# Designing a minibinder against a putative pre-16S rRNA nuclease

How does a small helical protein get a grip on a loop? The site on this target, a putative pre-16S rRNA nuclease, mixes greasy leucines and prolines with an aspartate, a histidine and polar backbone. A binder has to cover the nonpolar surface without stranding polar groups away from water.

The target sequence: MTPDFHPVLAIDHGLARIGLAATDPLGLAAHPVETINVNRTDPLARIADVVRERQVKLILLGLPLRLDGSEGEAAERVRAFGSRLAEQVPGVPLQYADERHSTASASEKLREAGRSARKQKGIIDQAAALEILNDWLKEHE

The starting binder, 65 residues long: SLSEEELAARFTPEERALAEEAAEAFKNGDFPRYYRLMDILRRILGGNEEKKRLFKEYLRILILR

The two are predicted to dock like this:
């Protein structure tokens, strides 16, 4: 990979919470950024602020496909969100990333660490965004 | 691939000190500080793509250490 895509922002969209992770400006590693509580914060406005503050070059938005690769209601919600986000941050490319394997891996790692699901909600959302980003980095190295 | 010692020899003392600080920040979960240090390092390393690649390899070792 030759072009400088970093920092890359990965987004794990959910109805109640949205998890964010990003690469550093050198593109070495993904790290957690924050979890947005949709009931307390306008997620489009907050993500636009993060994009500007970090000078994000690329947005990856997780797309929750069914196991057979078809899109369901969750995928439709994510695509609608992605369209609105692209309007808020024109000039920053946005790509969809297949979530079929990343979310399960992140949840399994957290369960193996012995943490309760309730205490880990924010960490789980950020961990899912981290898995999306780590998988993307492997494909683009 | 190069060892930690072989990689360290490719960088100035200042670059090594910044790498240690960035690795410490990452391992401690201080991601705002990690991000700022990595941005400084990006500027210091400039457009030298080979040096940046080697530096990322070095820093990865420090984080996993």
């Amino acid at each position: 990979m030759t072009p400088d895509f970093h920092p890359v922002l990965a987004i794990d969209h959910g109805l109640a919470r949205i998890g964010l992770a990003a690469t550093d400006p050198l593109g070495l590693a993904a790290h957690p950024v924050e979890t947005i509580n949709v009931n307390r914060t306008d997620p489009l406005a907050r993500i636009a602020d993060v994009v500007r503050e970090r000078q994000v070059k690329l947005i990856l938005l997780g797309l929750p496909l069914r196991l057979d690769g078809s899109e369901g209601e969750a995928a439709e919600r994510v695509r609608a969100f992605g369209s609105r986000l692209a309007e808020q941050v024109p000039g920053v490319p946005l790509q969809y990333a297949d979530e079929r394997h990343s979310t399960a891996s992140a949840s399994e790692k957290l369960r193996e660490a012995g943490r309760s699901a309730r205490k880990q909600k924010g960490i789980i959302d950020q961990a899912a965004a981290l898995e999306i980003l780590n998988d993307w980095l492997k494909e683009h190295e | 691939s190069l060892s930690e010692e072989e990689l360290a020899a490719r960088f100035t003392p200042e670059e090594r000190a910044l790498a240690e600080e960035a690795a410490e920040a990452f391992k401690n979960g201080d991601f705002p500080r990690y991000y700022r240090l990595m941005d400084i390092l990006r500027r210091i390393l400039g457009g030298n793509e080979e040096k940046k690649r080697l530096f990322k390899e070095y820093l990865r070792i420090l984080i996993l250490r």

All structures and binding effects here are computed, and nothing has been measured. Each variant is built on the best design so far, called the reference, and compared with it.

1. Does Y34R with R60N weaken or strengthen the association? In the starting binder, Tyr34 hydrogen-bonds to target Asp24 and rests against His31, while binder Arg60 lies on target Leu28. The pair greatly weakens predicted binding, and no reliable bound arrangement emerges. Losing the aromatic ring may be responsible, but the two mutations cannot be judged separately.

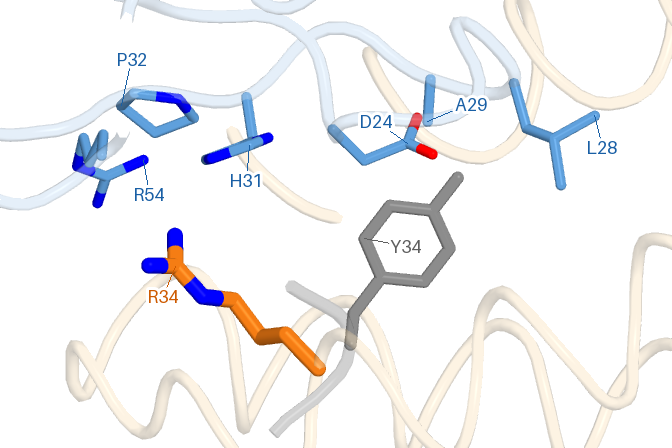
Y34R near target Asp24, Leu28 and His31, with the old side chain in gray, the new one in orange and target residues in blue. Dashes in these pictures mark polar contacts in a single prediction; the text follows the consensus of the predictions, so the two can differ.

2. Is Y35W worth pursuing? Binder Tyr35 touches target Pro7, Asp24, Pro25, His31 and Arg54, and hydrogen-bonds to the Arg54 backbone. Yes, the variant is predicted to bind far better and becomes the reference. Trp35 sits against target Pro25, His31 and Arg54 without that hydrogen bond, and binder Leu45 now reaches target Leu26. The broader ring probably covers this patch well enough to outweigh the lost bond.

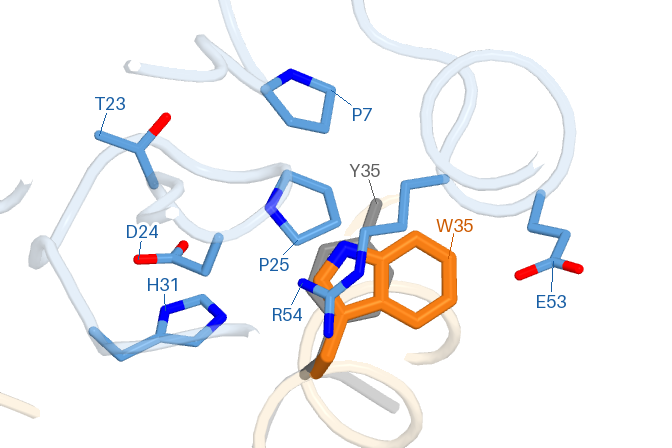
Y35W among target Pro7, Asp24, Pro25, His31 and Arg54.

3. Does D39Y hurt or help? Binder Asp39, one helical turn beyond Trp35, leans on target Pro25. The mutation hurts predicted binding and is dropped. Tyr39 keeps the proline contact and hydrogen-bonds to target Gln55, while binder Arg42 gains a hydrogen bond to the backbone of target Pro25. These apparent gains do not explain the result.

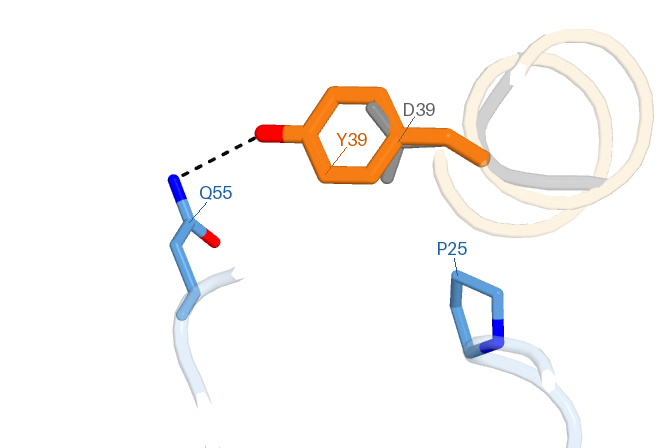
D39Y beside target Pro25 and Gln55, with the old binder laid onto the new pose.

4. Before K56M goes on an order sheet, does it hurt binding? Lys56, on the binder's fourth helix, lies across target Leu26 and Leu28 and hydrogen-bonds to the Leu26 backbone. Yes, modelled binding suffers, so lysine stays. Met56 touches both leucines but cannot donate the hydrogen bond, and binder Leu45 and Phe55 lose contact with target Leu26. The lysine's amino group may help hold the loop in position.

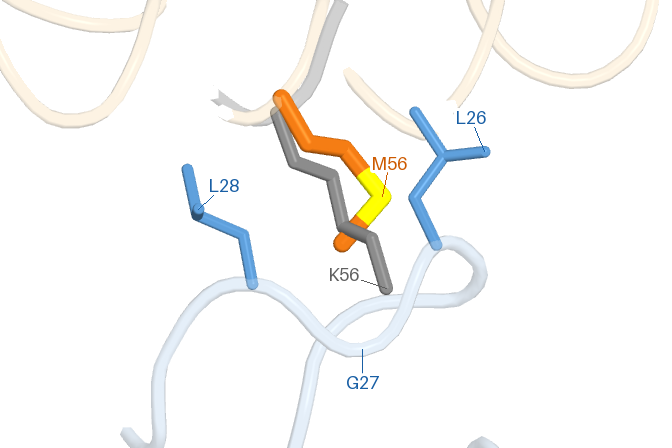
K56M next to target Leu26, Gly27 and Leu28.

5. Does F55M loosen or tighten the association? Binder Phe55 presses its ring against target Leu26. The mutation is predicted to tighten it, and joins Trp35 in the reference. Met55 only grazes that leucine, and binder Leu45 loses its contact with it, so the contacts offer no clear explanation. A flexible side chain might simply let its neighbours settle more comfortably.

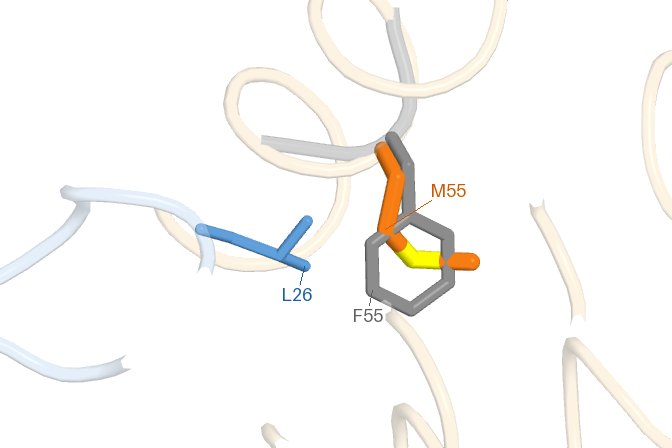
F55M beside target Leu26, with the old binder superimposed on the new pose.

6. Is N28E worth pursuing? Asn28, on the binder's second helix, only brushes target Ala117 and Lys121. Not for binding, which is predicted to be about the same, and the reference stands. Glu28 makes no lasting contact with the target, which suggests that this position is too peripheral for the added charge to matter.

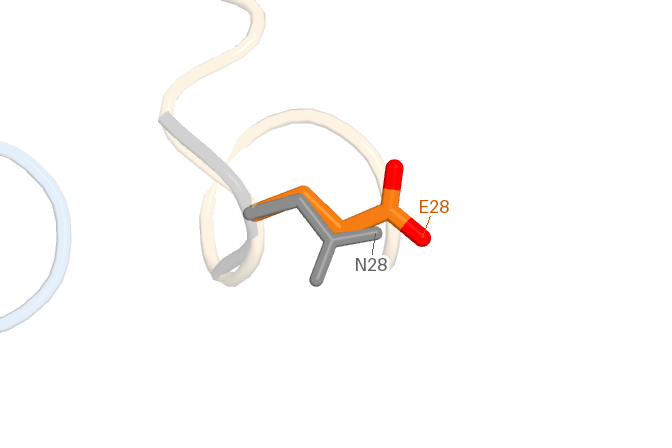
N28E, with no target residue close enough to be drawn.

7. Does F31N help or hurt? Phe31, on the binder's third helix, contacts target His31, Pro32, Arg118 and Ile123. It hurts predicted binding badly and is set aside. Asn31 scarcely reaches target His31, and binder Phe26 and Ile63 lose contacts at the edge of the site. New interactions elsewhere, including a salt bridge from binder Lys52 to target Asp4, do not compensate. A small amide probably cannot replace the ring's broad nonpolar face.

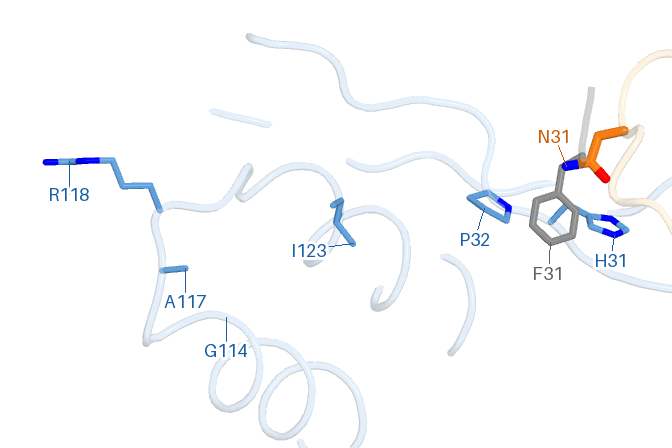
F31N with target His31, Pro32, Arg118 and Ile123.

8. Would ordering W35Y, a return to the starting residue, cost any binding? In the reference, Trp35 meets target Asp24, Pro25, His31 and Arg54. Yes, computed binding is worse, and tryptophan stays. Tyr35 recovers its hydrogen bond to the backbone of target Arg54 but loses His31. In both directions, the swap suggests that ring area is worth more here than that bond.

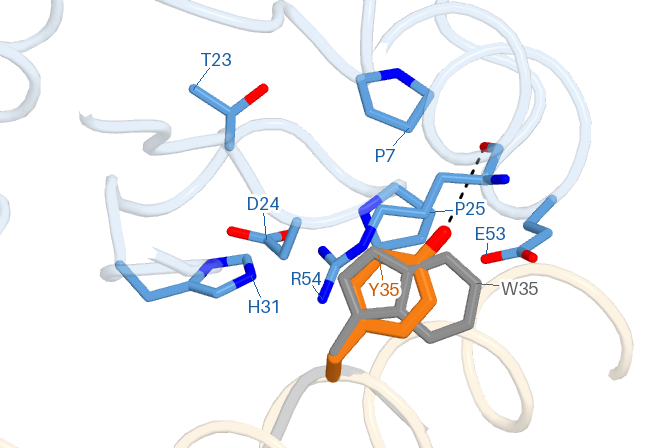
W35Y among target Asp24, Pro25, His31 and Arg54.

9. Does Y34L with K52L strengthen or weaken the association? Binder Tyr34 touches and hydrogen-bonds to target Asp24, and binder Lys52 rests on target Leu26. The predicted association is far weaker, so neither mutation is kept. Leu34 contacts target His31 instead of Asp24, Leu52 stays on target Leu26, and binder Trp35 picks up target Ala22 and Thr23. The lost aspartate contact is a plausible cause, though removing the lysine could also contribute.

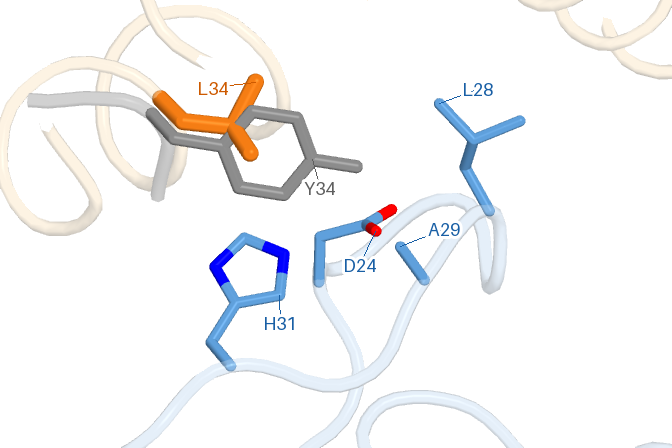
Y34L near target Asp24, Leu28, Ala29 and His31.

10. Is there anything to gain from K27Y? Binder Lys27 makes only glancing contact with target Ala117 and Gln120. Not in predicted binding, which is essentially unchanged, so lysine remains. Tyr27 just skims target Ala117, while binder Tyr34 gains contact with target His31. An aromatic ring seems to add little where it has so little to lie against.

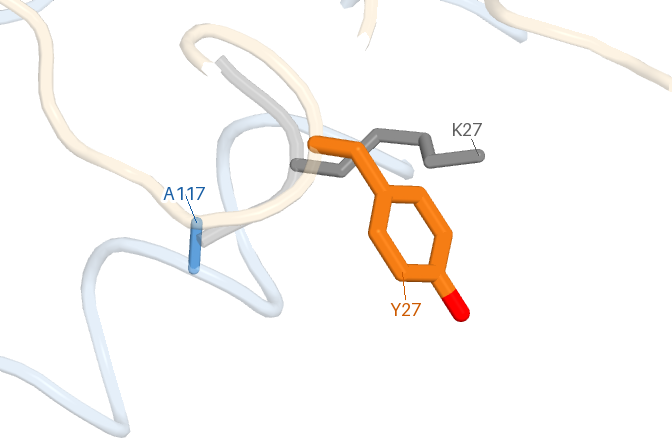
K27Y beside target Ala117.

11. Does R42Q hurt or help? Binder Arg42 stretches along target Pro25 and Leu26. In the prediction it does neither, and the reference keeps arginine. Gln42 touches the same residues, although binder Asp39 slips off target Pro25. The positive charge appears dispensable when another flexible, polar side chain covers the spot.

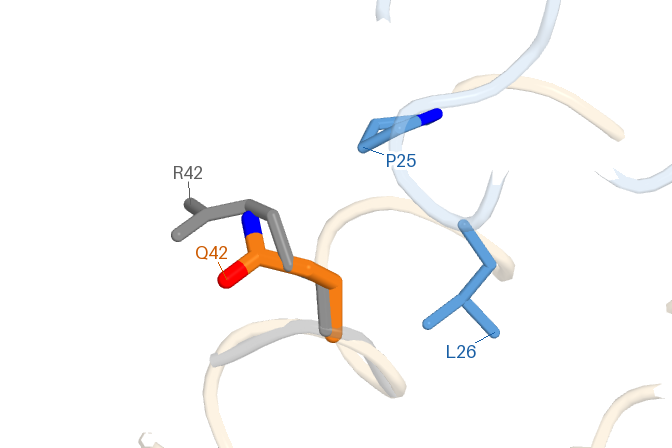
R42Q alongside target Pro25 and Leu26.

12. Before anyone orders F31Q, does it harm binding? The binder's Phe31 ring spans target His31, Pro32, Arg118 and Ile123. Yes, binding is expected to suffer, and phenylalanine stays. Gln31 trades that packing for a hydrogen bond to target His31, while binder Tyr34, Trp35 and Leu41 gain contacts with target His31, Thr23 and Leu26, respectively. The bond may explain why glutamine costs less than asparagine, but neither amide matches the ring.

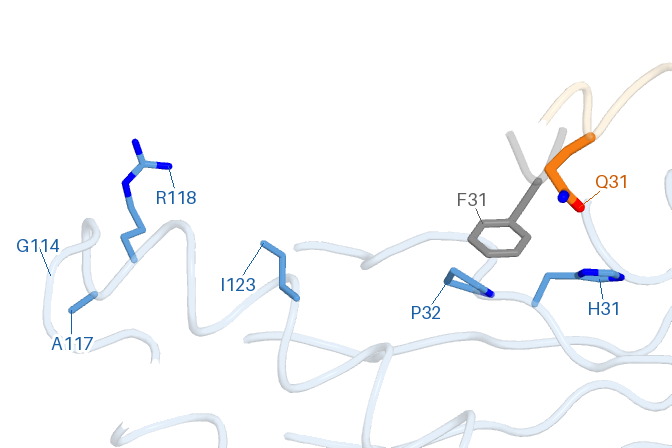
F31Q with target His31, Pro32, Arg118 and Ile123.

13. Does L59Y weaken or strengthen the association? Binder Leu59 sits against target Leu28, one aliphatic side chain on another. It weakens the modelled association and is not carried forward. Tyr59 still touches that leucine, but the binder shifts. It gains contacts with target His31 and Leu26 and loses others with Ala113, Gly114 and Arg118. The larger ring probably fits only by displacing the rest of the interface.

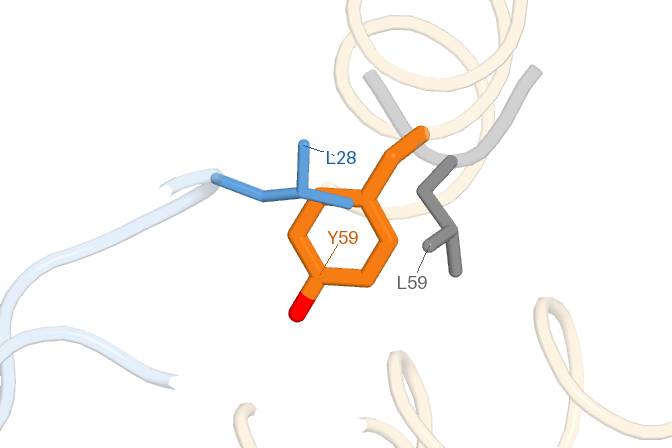
L59Y next to target Leu28.

14. Is K52W worth taking further? Lys52, on the binder's fourth helix, flanks target Leu26. No, it is predicted to bind far worse and is discarded. The variant has no dependable placement on the target, so its contacts cannot be read. A rigid, bulky ring may crowd the loop where a slender lysine can bend aside.

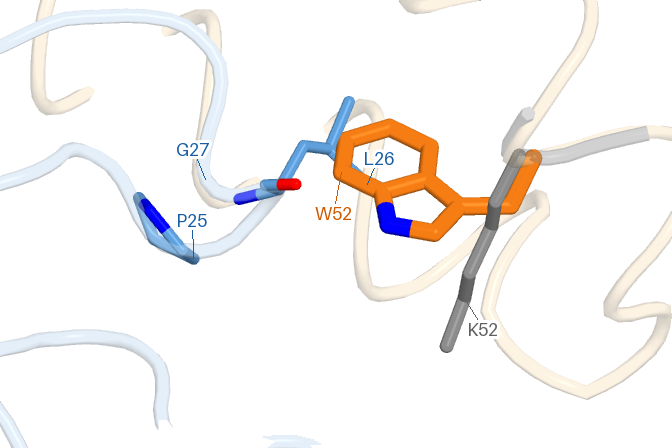
K52W near target Pro25, Leu26 and Gly27, with the variant laid onto the earlier design's pose.

15. Does R42F help or hurt? Arg42, on the binder's third helix, covers target Pro25 and Leu26. It hurts predicted binding severely, leaving the reference as it is. No convincing complex forms in the calculation. Since glutamine is tolerated here, lost charge alone is an unlikely cause, and the ring's stiff shape or lack of a polar tip is the better suspect.

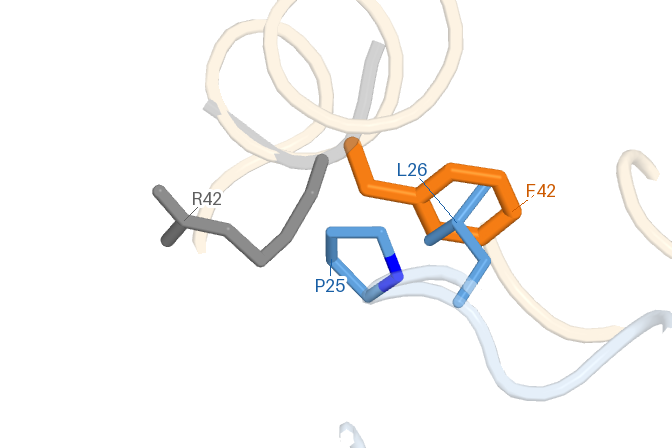
R42F near target Pro25 and Leu26, with the variant superimposed on the earlier design's pose.

16. If M38R with R60I goes on the order sheet, does binding suffer? Binder Met38 nestles among target Asp24, Leu26 and Leu28, while binder Arg60 lightly brushes target Leu28 and Leu110. Yes, predicted binding falls sharply, and both mutations are dropped. No trustworthy bound structure is found. Burying a charge between leucines is probably costly even with an aspartate nearby, but this variant does not isolate M38R.

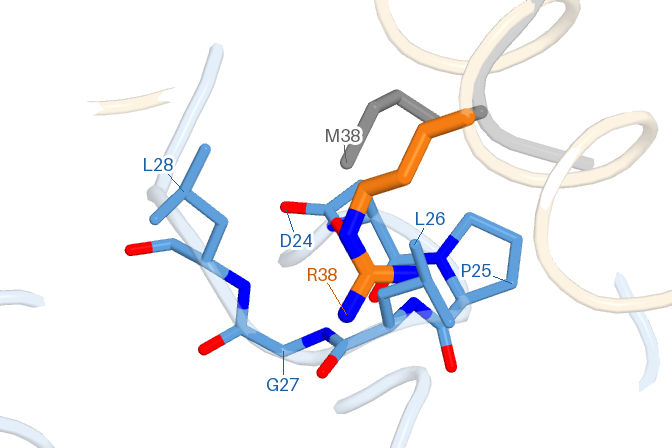
M38R with target Asp24, Leu26 and Leu28, the variant laid onto the earlier design's pose.

17. Does F26M with Y34W weaken or strengthen the association? Binder Phe26 contacts target Ala29, Ala113 and Gly114, and binder Tyr34 touches and hydrogen-bonds to target Asp24. The pair strengthens predicted binding, and both enter the reference. Trp34 gives up the hydrogen bond but spreads across target Asp24, Leu28 and His31, while Met26 only grazes target Ala29. The binder also loses contacts with target Leu110, Arg118 and Ile123. Fuller coverage of the loop may be the benefit, although neither mutation can take the credit alone.

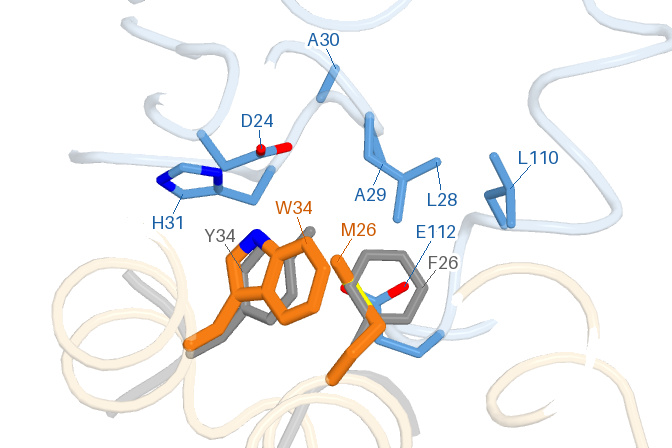
Y34W and F26M with target Asp24, Leu28, Ala29 and His31.

The best design overall carries F26M, Y34W, Y35W and F55M. It is predicted to bind far better than the start, and its interface is modelled with confidence.

Its sequence: SLSEEELAARFTPEERALAEEAAEAMKNGDFPRWWRLMDILRRILGGNEEKKRLMKEYLRILILR

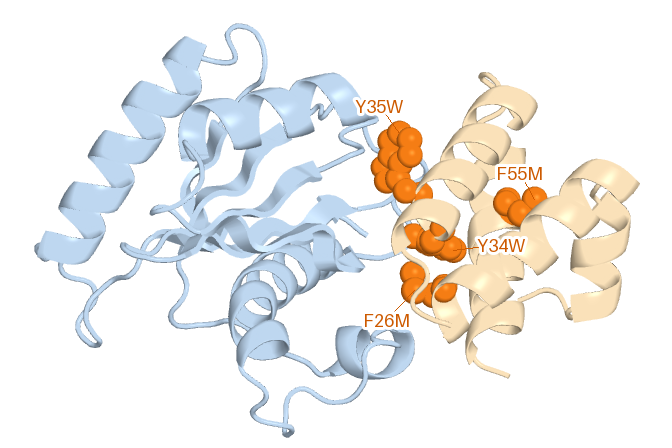
The whole final complex, with the target in pale blue, the binder in pale orange and the side chains that differ from the start as orange spheres.

What does this target want from a binder? The predictions favor two helices covering the target loop around Asp24, Pro25, Leu26 and Leu28, with aromatic rings extending over His31, Pro32 and Arg54. On the binder's third helix, that means Phe31, Trp35 and probably a large aromatic at 34, a position only ever changed alongside another. Binder Met38 supplies nonpolar contact with both target leucines, Asp39 is preferred to tyrosine, and position 42 accepts flexible, polar arginine or glutamine.

On the binder's fourth helix, the favored side chains are nonaromatic: Lys52 beside target Leu26, methionine at 55, Lys56 with its hydrogen bond to the target backbone, and Leu59 on target Leu28, where binder Arg60 also rests. The predictions argue against amides at binder position 31, bulky rings at 39, 42, 52 and 59, and, less certainly, arginine at 34 or 38. They favor a close fit around the loop over extra contacts at the rim.